Biochemist: The target is the flagellar transcriptional regulator FlhD from Cupriavidus: MTKPGQREDRMEHATPAGTAAEETASDLVGESLREITDLNLSYLLLVQRLMRENEPEALFRLGIERKVGRVLAALTPQQMVALARSNLVLCRFRLEDSMLVAALTGAEPLHALQNMHAAIVMAAQRG

The starting nanobody, numbered sequentially, is: DVQLVESGGGLVQPGGSLRLSCAASESLFSIISLAWYRQGPGEQRELVAVIVSTGLTGYADSVKGRFTISRDNAKNMVYLLMSNLRPEDTAVYYCNRVGSEPWGQGTQVTVSS

The two are predicted to dock like this:
């Protein structure tokens, strides 16, 4: 003889809370994807503008190879939209991940960032 | 989601000007990228102009120097100012969020002498 659980009726209130949390998380994910697309388009449009104005300076400021810069500068708006919708932020930190983590988790992160900036400038001028 | 309503189309002579408007009902308008597209008779829909949340713009080569996209985030409006219109600009023009599939009814622009 099985007895129905009386407390299970009150446990169903968690479902509405769980559903509301899932809907809220879905809304936040959708907003994030829209922001990523907008960021990627902004980056690509900036690349195109800088490359058209002064290619050597653009390559220096963007930290990209000339062939890459020229490919990006030649994209049509349709192609830029397709690329921007990848759901991934297209740009990255200029330094290797391990170097960046080590520098930022050290005792003086601001000093480490200043040294990294100097190293980037020195490397770009030599290359 | 985002509902966008296009308006401002009409009949215009070659060399004329027209301003298209796109009214949005989205409360998050200020963070989305918006674009104007067009589809001529028997043609595929093509992207004409794009504007990102910060105001940077991009244009198809066929309209550079003649068309200007702009946005007013306070009014949730996007505009396309079309100048020096040509018969090949004849199309239904659509405003949409970049990459969105649902299309509005669009607004007809006809350029003919």
């Amino acid at each position: 003889m099985t007895k129905p659980g009386q407390r299970e009726d009150r446990m169903e209130h968690a479902t509405p809370a769980g559903t509301a949390a899932e809907e809220t998380a879905s809304d936040l994910v959708g907003e994030s994807l829209r922001e990523i697309t907008d960021l990627n388009l902004s980056y690509l449009l900036l690349v195109q503008r800088l490359m058209r104005e002064n290619e050597p300076e653009a390559l220096f400021r963007l930290g990209i190879e000339r062939k890459v810069g020229r490919v990006l500068a030649a994209l049509t708006p349709q192609q830029m939209v397709a690329l921007a919708r990848s759901n991934l932020v297209l740009c990255r930190f200029r330094l290797e991940d391990s170097m960046l983590v080590a520098a930022l988790t050290g005792a003086e992160p601001l000093h480490a960032l200043q040294n990294m900036h100097a190293a980037i400038v020195m490397a770009a001028q030599r290359g | 989601d985002v509902q966008l309503v296009e308006s401002g189309g009409g009949l215009v002579q070659p060399g004329g000007s027209l301003r298209l408007s796109c009214a949005a009902s989205e409360s998050l308008f200020s963070i989305i990228s918006l674009a104007w597209y067009r589809q001529g008779p028997g043609e595929q829909r093509e992207l004409v102009a794009v504007i990102v949340s910060t105001g940077l713009t991009g244009y198809a080569d066929s309209v550079k120097g003649r068309f200007t996209i702009s946005r007013d985030n306070a009014k949730n409006m996007v505009y396309l100012l079309m100048s020096n219109l040509r018969p090949e600009d004849t199309a239904v023009y659509y405003c949409n969020r970049v990459g969105s599939e649902p299309w509005g009814q669009g607004t007809q622009v006809t350029v003919s002498s």

Structural biologist: Every structure and effect here is predicted by computation, not measured.

Biochemist: What does Leu28His/Val50Trp/Arg97Trp do to the nanobody?

Structural biologist: Leu28 in CDR1 rests on target Glu31, Val50 in CDR2 grazes Leu41, and Arg97 in CDR3 lies against Arg34. Computed binding goes down. Trp50 reaches target Leu41, Leu45, Pro77 and Met80, and Trp97 keeps Arg34, but His28 disengages and framework Leu47 loses Val81. Those losses may outweigh the added packing.

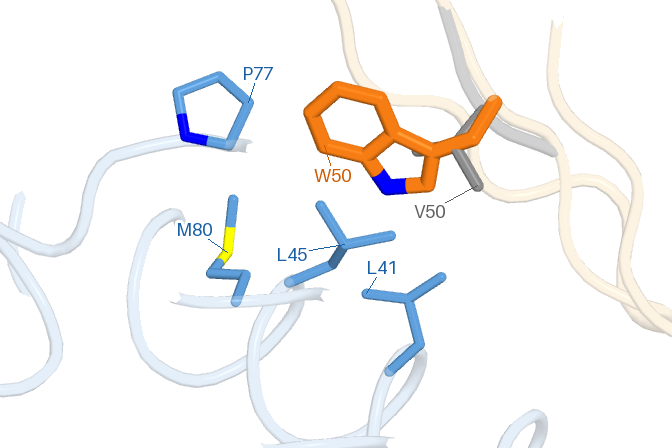
Val50Trp beside target Leu41, Leu45, Pro77 and Met80, with the old side chain gray, the new orange and target residues blue. In every panel, a dashed line is a polar contact in that particular model; the text follows the consensus of the predictions, so the two can differ.

Biochemist: And Glu101Asp?

Structural biologist: This CDR3 glutamate has no lasting target contact. Predicted affinity is essentially unchanged, probably because aspartate finds no partner either.

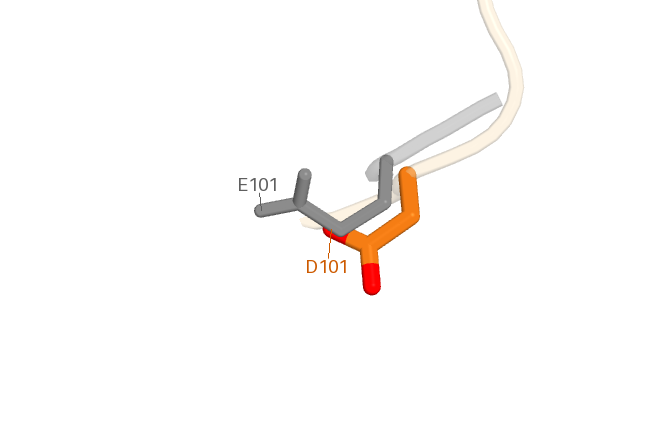
Glu101Asp, with no target residue close enough to draw.

Biochemist: What about Ile32Leu/Val52Ile/Gly99Asp?

Structural biologist: Ile32 in CDR1 brushes target Arg34 and Asp38, Val52 in CDR2 covers Leu41, Ser42 and Leu45, and Gly99 in CDR3 has a backbone hydrogen bond with Arg85. Predicted affinity decreases. Asp99 keeps that bond, but Ile52 loses target Leu45 and Arg97 slips off Arg34, suggesting a poorer fit.

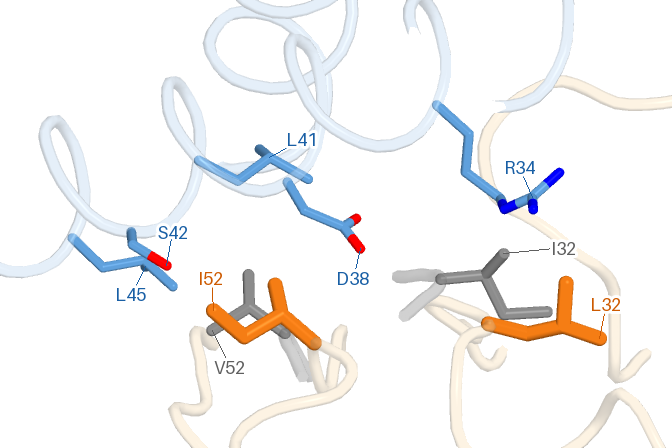
Val52Ile and Ile32Leu near target Arg34, Asp38, Leu41, Ser42 and Leu45.

Biochemist: How does Leu28Pro/Ser33Ile/Leu56Gly fare?

Structural biologist: Leu28 touches target Glu31, Ser33 in CDR1 hydrogen-bonds to Asp38, and Leu56 in CDR2 meets Leu45. This mutant is expected to be a much weaker binder. No reliable complex emerges, though isoleucine might crowd the serine's site.

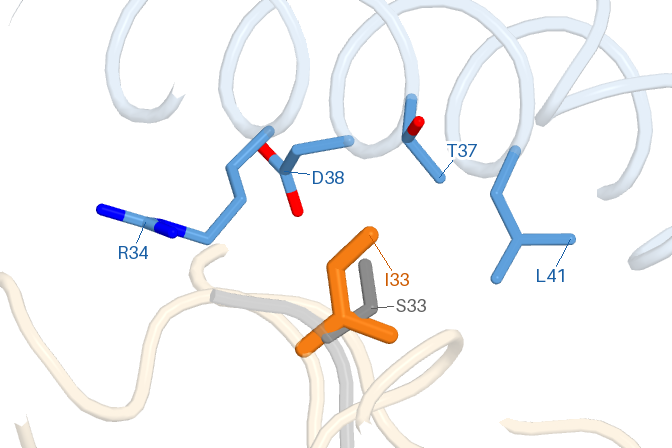
Ser33Ile near target Arg34, Thr37, Asp38 and Leu41.

Biochemist: And Ser33Ala/Ser53Asn/Val98Arg?

Structural biologist: Ser33 and CDR2's Ser53 hydrogen-bond to target Asp38, while CDR3's Val98 sits on Leu41 and Val81. Computed binding goes down sharply, leaving the placement uncertain. Removing both hydroxyls and putting a charge against nonpolar residues could each contribute.

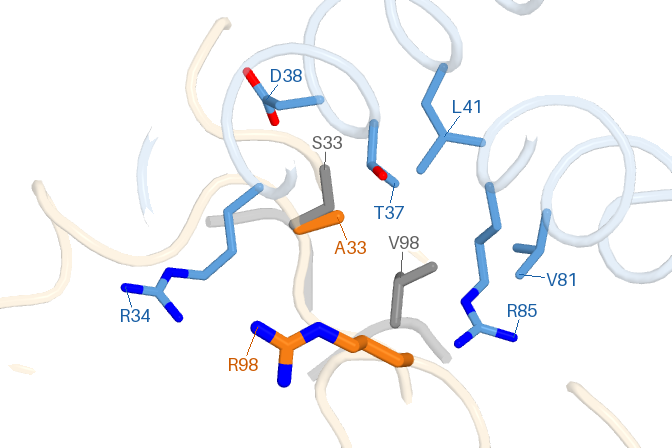
Val98Arg and Ser33Ala near target Asp38, Leu41, Val81 and Arg85.

Biochemist: What happens with Ile31Arg/Ser100Asn/Glu101Asp?

Structural biologist: Ile31 in CDR1 leans on target Glu35; neither CDR3 residue has a steady partner. Predicted affinity increases, making this the current lead. Arg31 only skims target Asp38 and Asn100 skims Arg34. Binder Arg97 gains a salt bridge to Asp38, while Ser53 loses a hydrogen bond there. The bridge may help, but no single substitution can take credit.

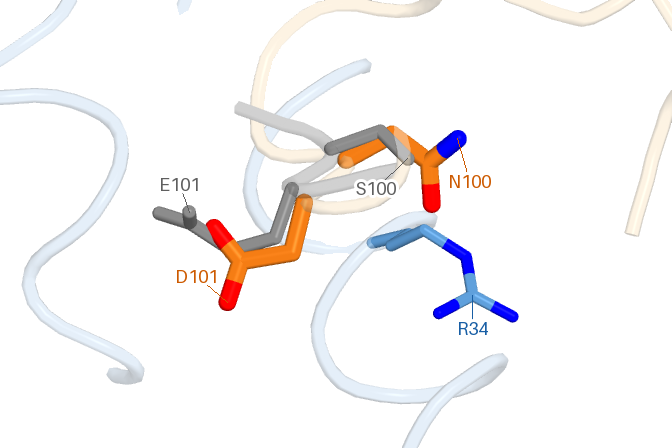
Glu101Asp and Ser100Asn with target Arg34.

Biochemist: What does Ile32Leu do on that background?

Structural biologist: Ile32 grazes target Asp38. Computed binding holds level. Leucine sits similarly, and hydrogen bonds regained by binder Ser53 and Gly99 may offset Arg97 losing its bridge to Asp38.

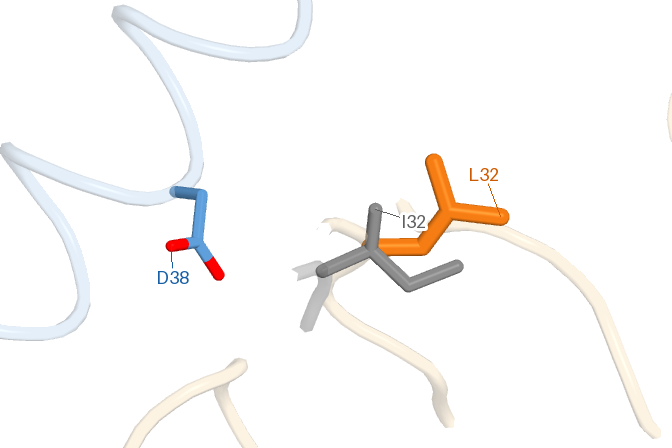
Ile32Leu beside target Asp38.

Biochemist: And Ser33Met?

Structural biologist: Ser33 holds target Asp38 through backbone and side-chain hydrogen bonds. Predicted affinity decreases steeply, with no dependable binding geometry. Methionine lacks the hydroxyl and is probably too large here.

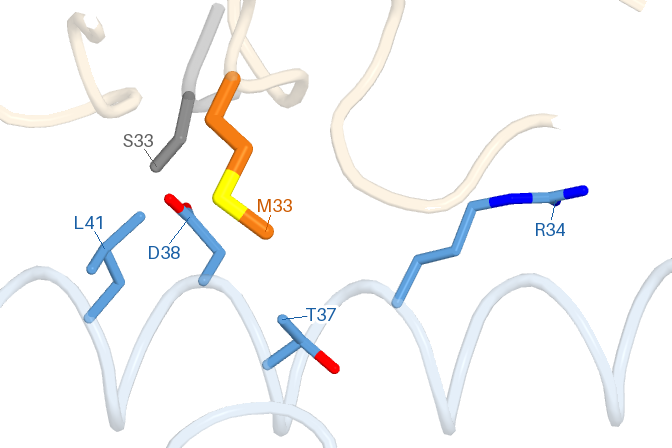
Ser33Met near target Arg34, Thr37, Asp38 and Leu41.

Biochemist: What about Ser33Met/Leu56Asn/Arg97Lys?

Structural biologist: Ser33 bonds to target Asp38, Leu56 covers Leu45 and Leu46, and Arg97 bridges Glu31 and Asp38 beside Arg34. A far weaker binder is expected, and its position is unresolved. Ser33Met alone does similar damage, so the other substitutions cannot be judged.

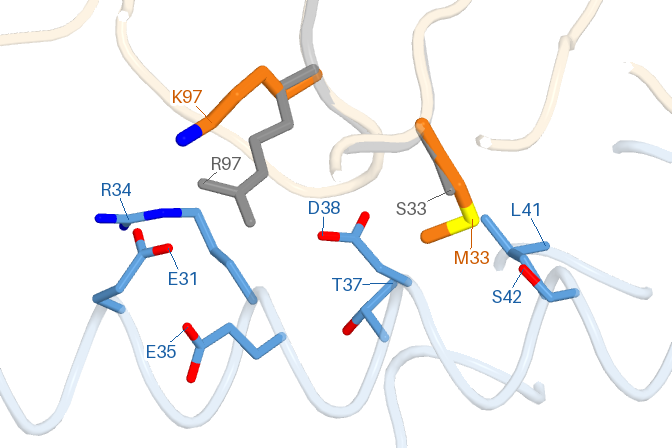
Ser33Met and Arg97Lys near target Glu31, Arg34, Asp38 and Leu41.

Biochemist: And Ser33Gly/Leu56Gly/Val98Thr?

Structural biologist: Ser33 and Leu56 have those same partners, and Val98 contacts target Leu41 and Val81. Predicted affinity stays about the same. The nanobody shifts, packing loosens at 56 and 98, and Arg97 loses its bridges. However, Gly33 keeps the backbone bond to target Asp38 and Arg31 pairs with Glu35, which may compensate. Smallness at 33 seems more important than the hydroxyl.

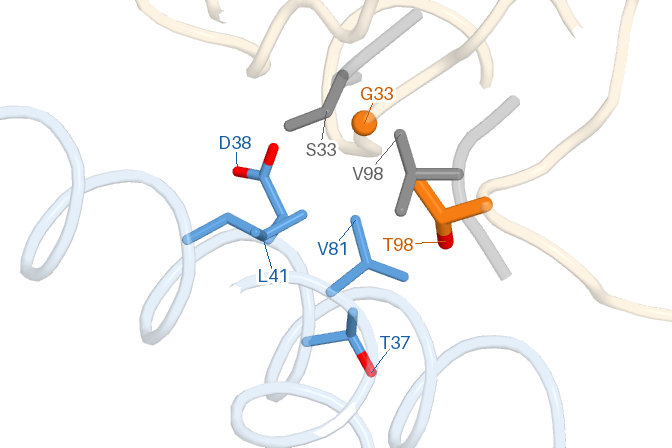
Val98Thr and Ser33Gly near target Thr37, Asp38, Leu41 and Val81.

Biochemist: What does Arg97Tyr do?

Structural biologist: Arg97 bridges target Glu31 and Asp38 but presses against the likewise positive Arg34. Computed binding goes up, and this mutant becomes the current lead. Tyr97 only brushes target Arg34, while binder Leu28, Arg31 and Ile32 engage Glu31, Glu35 and Arg34, respectively. Relieving charge repulsion plausibly lets CDR1 settle against the helix.

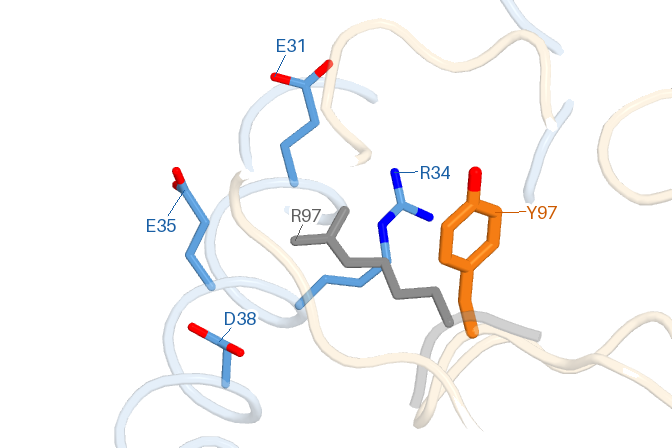
Arg97Tyr near target Glu31, Arg34, Glu35 and Asp38.

Biochemist: And Ser33Ile by itself?

Structural biologist: Ser33 still hydrogen-bonds to target Asp38. Predicted affinity decreases greatly. Isoleucine presses on target Thr37, Asp38 and Leu41 without those bonds, and the nanobody moves, losing packing from its Leu28, Ile32 and Leu47. Bulk again looks like the problem.

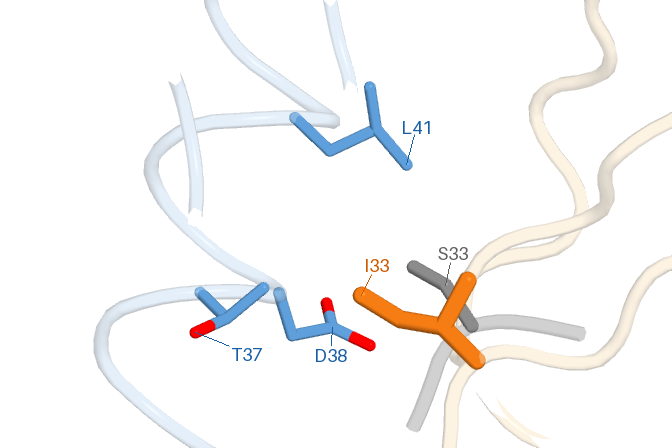
Ser33Ile beside target Thr37, Asp38 and Leu41.

Biochemist: How about Tyr59Leu?

Structural biologist: Tyr59 in CDR2 just reaches target Pro77. Computed binding hardly moves. Leucine makes the same glancing contact, so the ring appears dispensable.

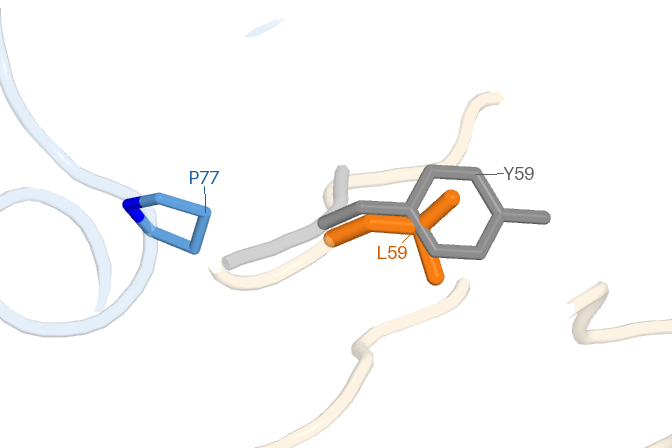
Tyr59Leu beside target Pro77.

Biochemist: And Thr57Ser/Gly58Thr/Tyr97Asn?

Structural biologist: In CDR2, Thr57 grazes target Leu45 and Gly58 grazes Leu45 and Pro77; Tyr97 brushes Arg34. This mutant is expected to be a stronger binder and becomes the current lead. Ser57 stays peripheral, Thr58 nestles against target Leu45, Pro77 and Met80, and Asn97 hydrogen-bonds to Arg34. Either gain might outweigh the packing lost at target Val81.

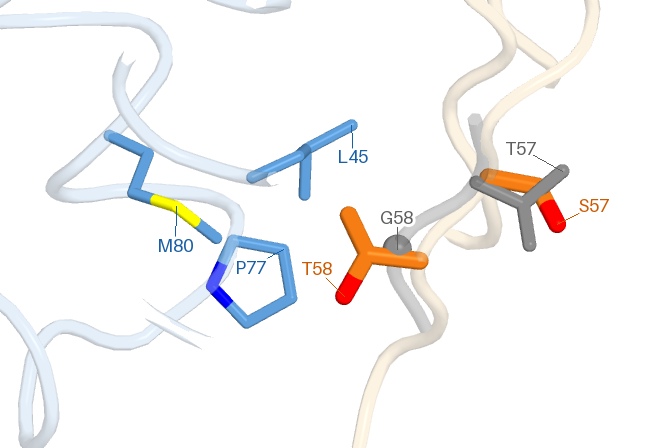
Gly58Thr and Thr57Ser near target Leu45, Pro77 and Met80.

Biochemist: What happens with Ile32Val/Thr54Ala/Leu56Val?

Structural biologist: Ile32 rests on target Arg34, CDR2's Thr54 skims Ser42, and Leu56 meets Leu45. Predicted affinity is much the same. Some packing disappears elsewhere, but both valines retain their partners, which apparently suffices.

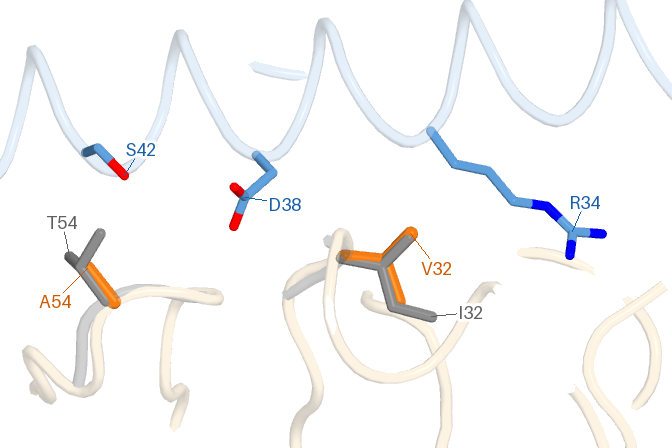
Ile32Val and Thr54Ala near target Arg34, Asp38 and Ser42.

Biochemist: And Arg31Ala/Ile32Phe/Ser53Thr?

Structural biologist: Arg31 forms a salt bridge with target Glu35, Ile32 contacts Arg34, and Ser53 bonds to Asp38. Computed binding goes down. Phe32 and Thr53 preserve their positions' interactions, whereas Ala31 cannot make the bridge, so that loss is the likeliest cause.

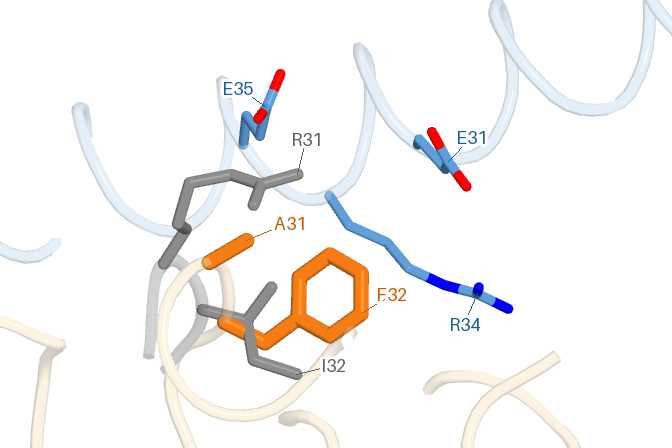
Arg31Ala and Ile32Phe near target Glu31, Arg34 and Glu35.

Biochemist: How does Ser53Arg/Thr54Ile/Ser57Asn fare?

Structural biologist: Ser53 bonds to target Asp38, while Thr54 and Ser57 lightly touch Ser42 and Leu45. Computed binding remains comparable. Arg53 keeps the backbone bond and forms a salt bridge with Asp38, probably standing in for the hydroxyl. The other two stay marginal.

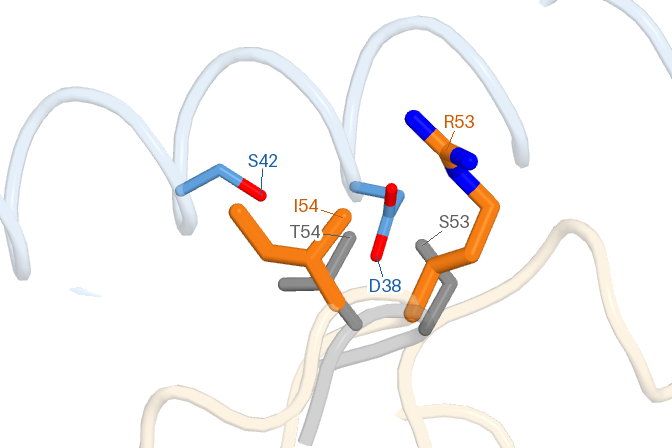
Ser53Arg and Thr54Ile beside target Asp38 and Ser42.

Biochemist: What about Leu28Glu/Leu56Met/Asn100Asp?

Structural biologist: Leu28 lies on target Glu31 and Glu35, Leu56 on Leu45, and Asn100 hydrogen-bonds to Arg85. Predicted affinity shows no real change. Glu28 and Asp100 form salt bridges with target Arg34 and Arg85, and Met56 spans Ser42 and Leu45. Repulsion between Glu28 and target Glu31 may cancel any benefit.

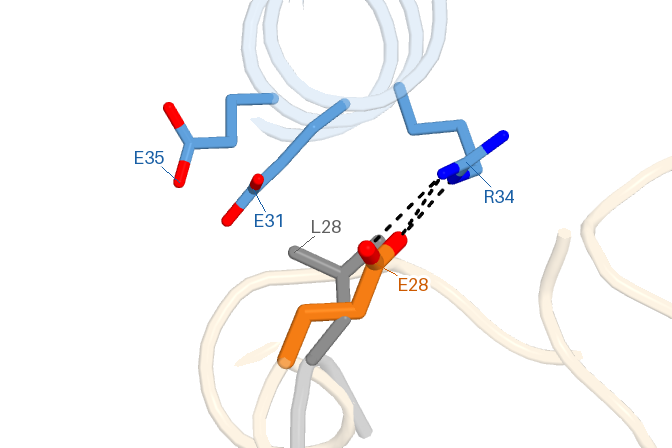
Leu28Glu near target Glu31, Arg34 and Glu35.

Biochemist: And Thr58Val/Tyr59Gly/Asn97Arg?

Structural biologist: Thr58 contacts target Leu45, Pro77 and Met80, Tyr59 skims Pro77, and Asn97 bonds to Arg34. A weaker binder is expected. Contacts at 58 and 59 persist. Arg97 regains its bridges to target Glu31 and Asp38 but again crowds Arg34, and binder Leu28 loses its packing. Repulsion is plausible, though glycine could also loosen CDR2.

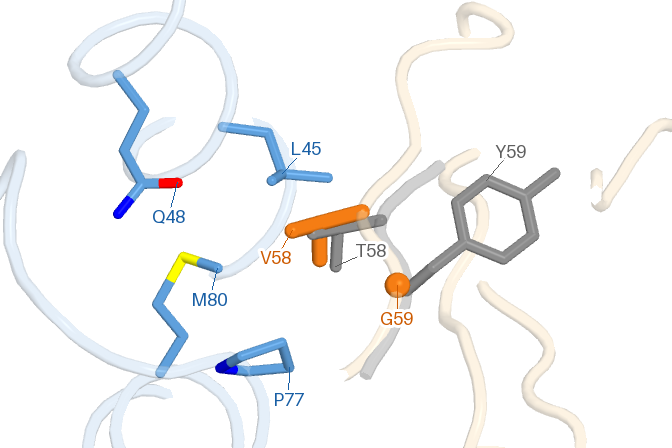
Thr58Val and Tyr59Gly near target Leu45, Gln48, Pro77 and Met80.

Biochemist: Which design comes out best?

Structural biologist: The one carrying Ile31Arg/Thr57Ser/Gly58Thr/Arg97Asn/Ser100Asn/Glu101Asp, with a confidently modelled interface and far higher predicted affinity than the start: DVQLVESGGGLVQPGGSLRLSCAASESLFSRISLAWYRQGPGEQRELVAVIVSTGLSTYADSVKGRFTISRDNAKNMVYLLMSNLRPEDTAVYYCNNVGNDPWGQGTQVTVSS

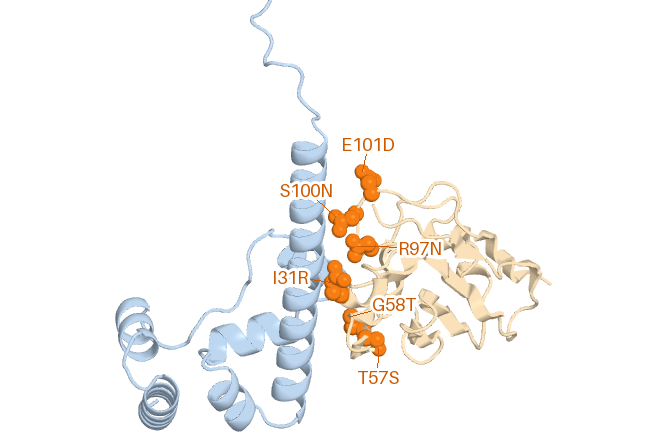
The final complex, with the target pale blue, the binder pale orange and side chains differing from the start as orange spheres.

Biochemist: So what does this target want from a binder?

Structural biologist: The predictions favor hydrogen bonds to target Asp38 from a small residue at binder position 33 and a polar one at 53. Serine serves at both, with glycine at 33 and arginine at 53 each tolerated alongside other substitutions. Along that helix, they favor binder Arg31 pairing with Glu35, and neutral asparagine or tyrosine at 97 facing Arg34.

The target's nonpolar patch of Leu41, Leu45, Pro77 and Met80 appears to suit modest side chains, such as binder Val52, Leu56, Thr58 and Val98, while asparagine or aspartate at 100 can engage target Arg85. Binder positions 54 and 57 look permissive. The predictions argue against arginine at 97, despite its salt bridges, and most strongly against bulky side chains at 33.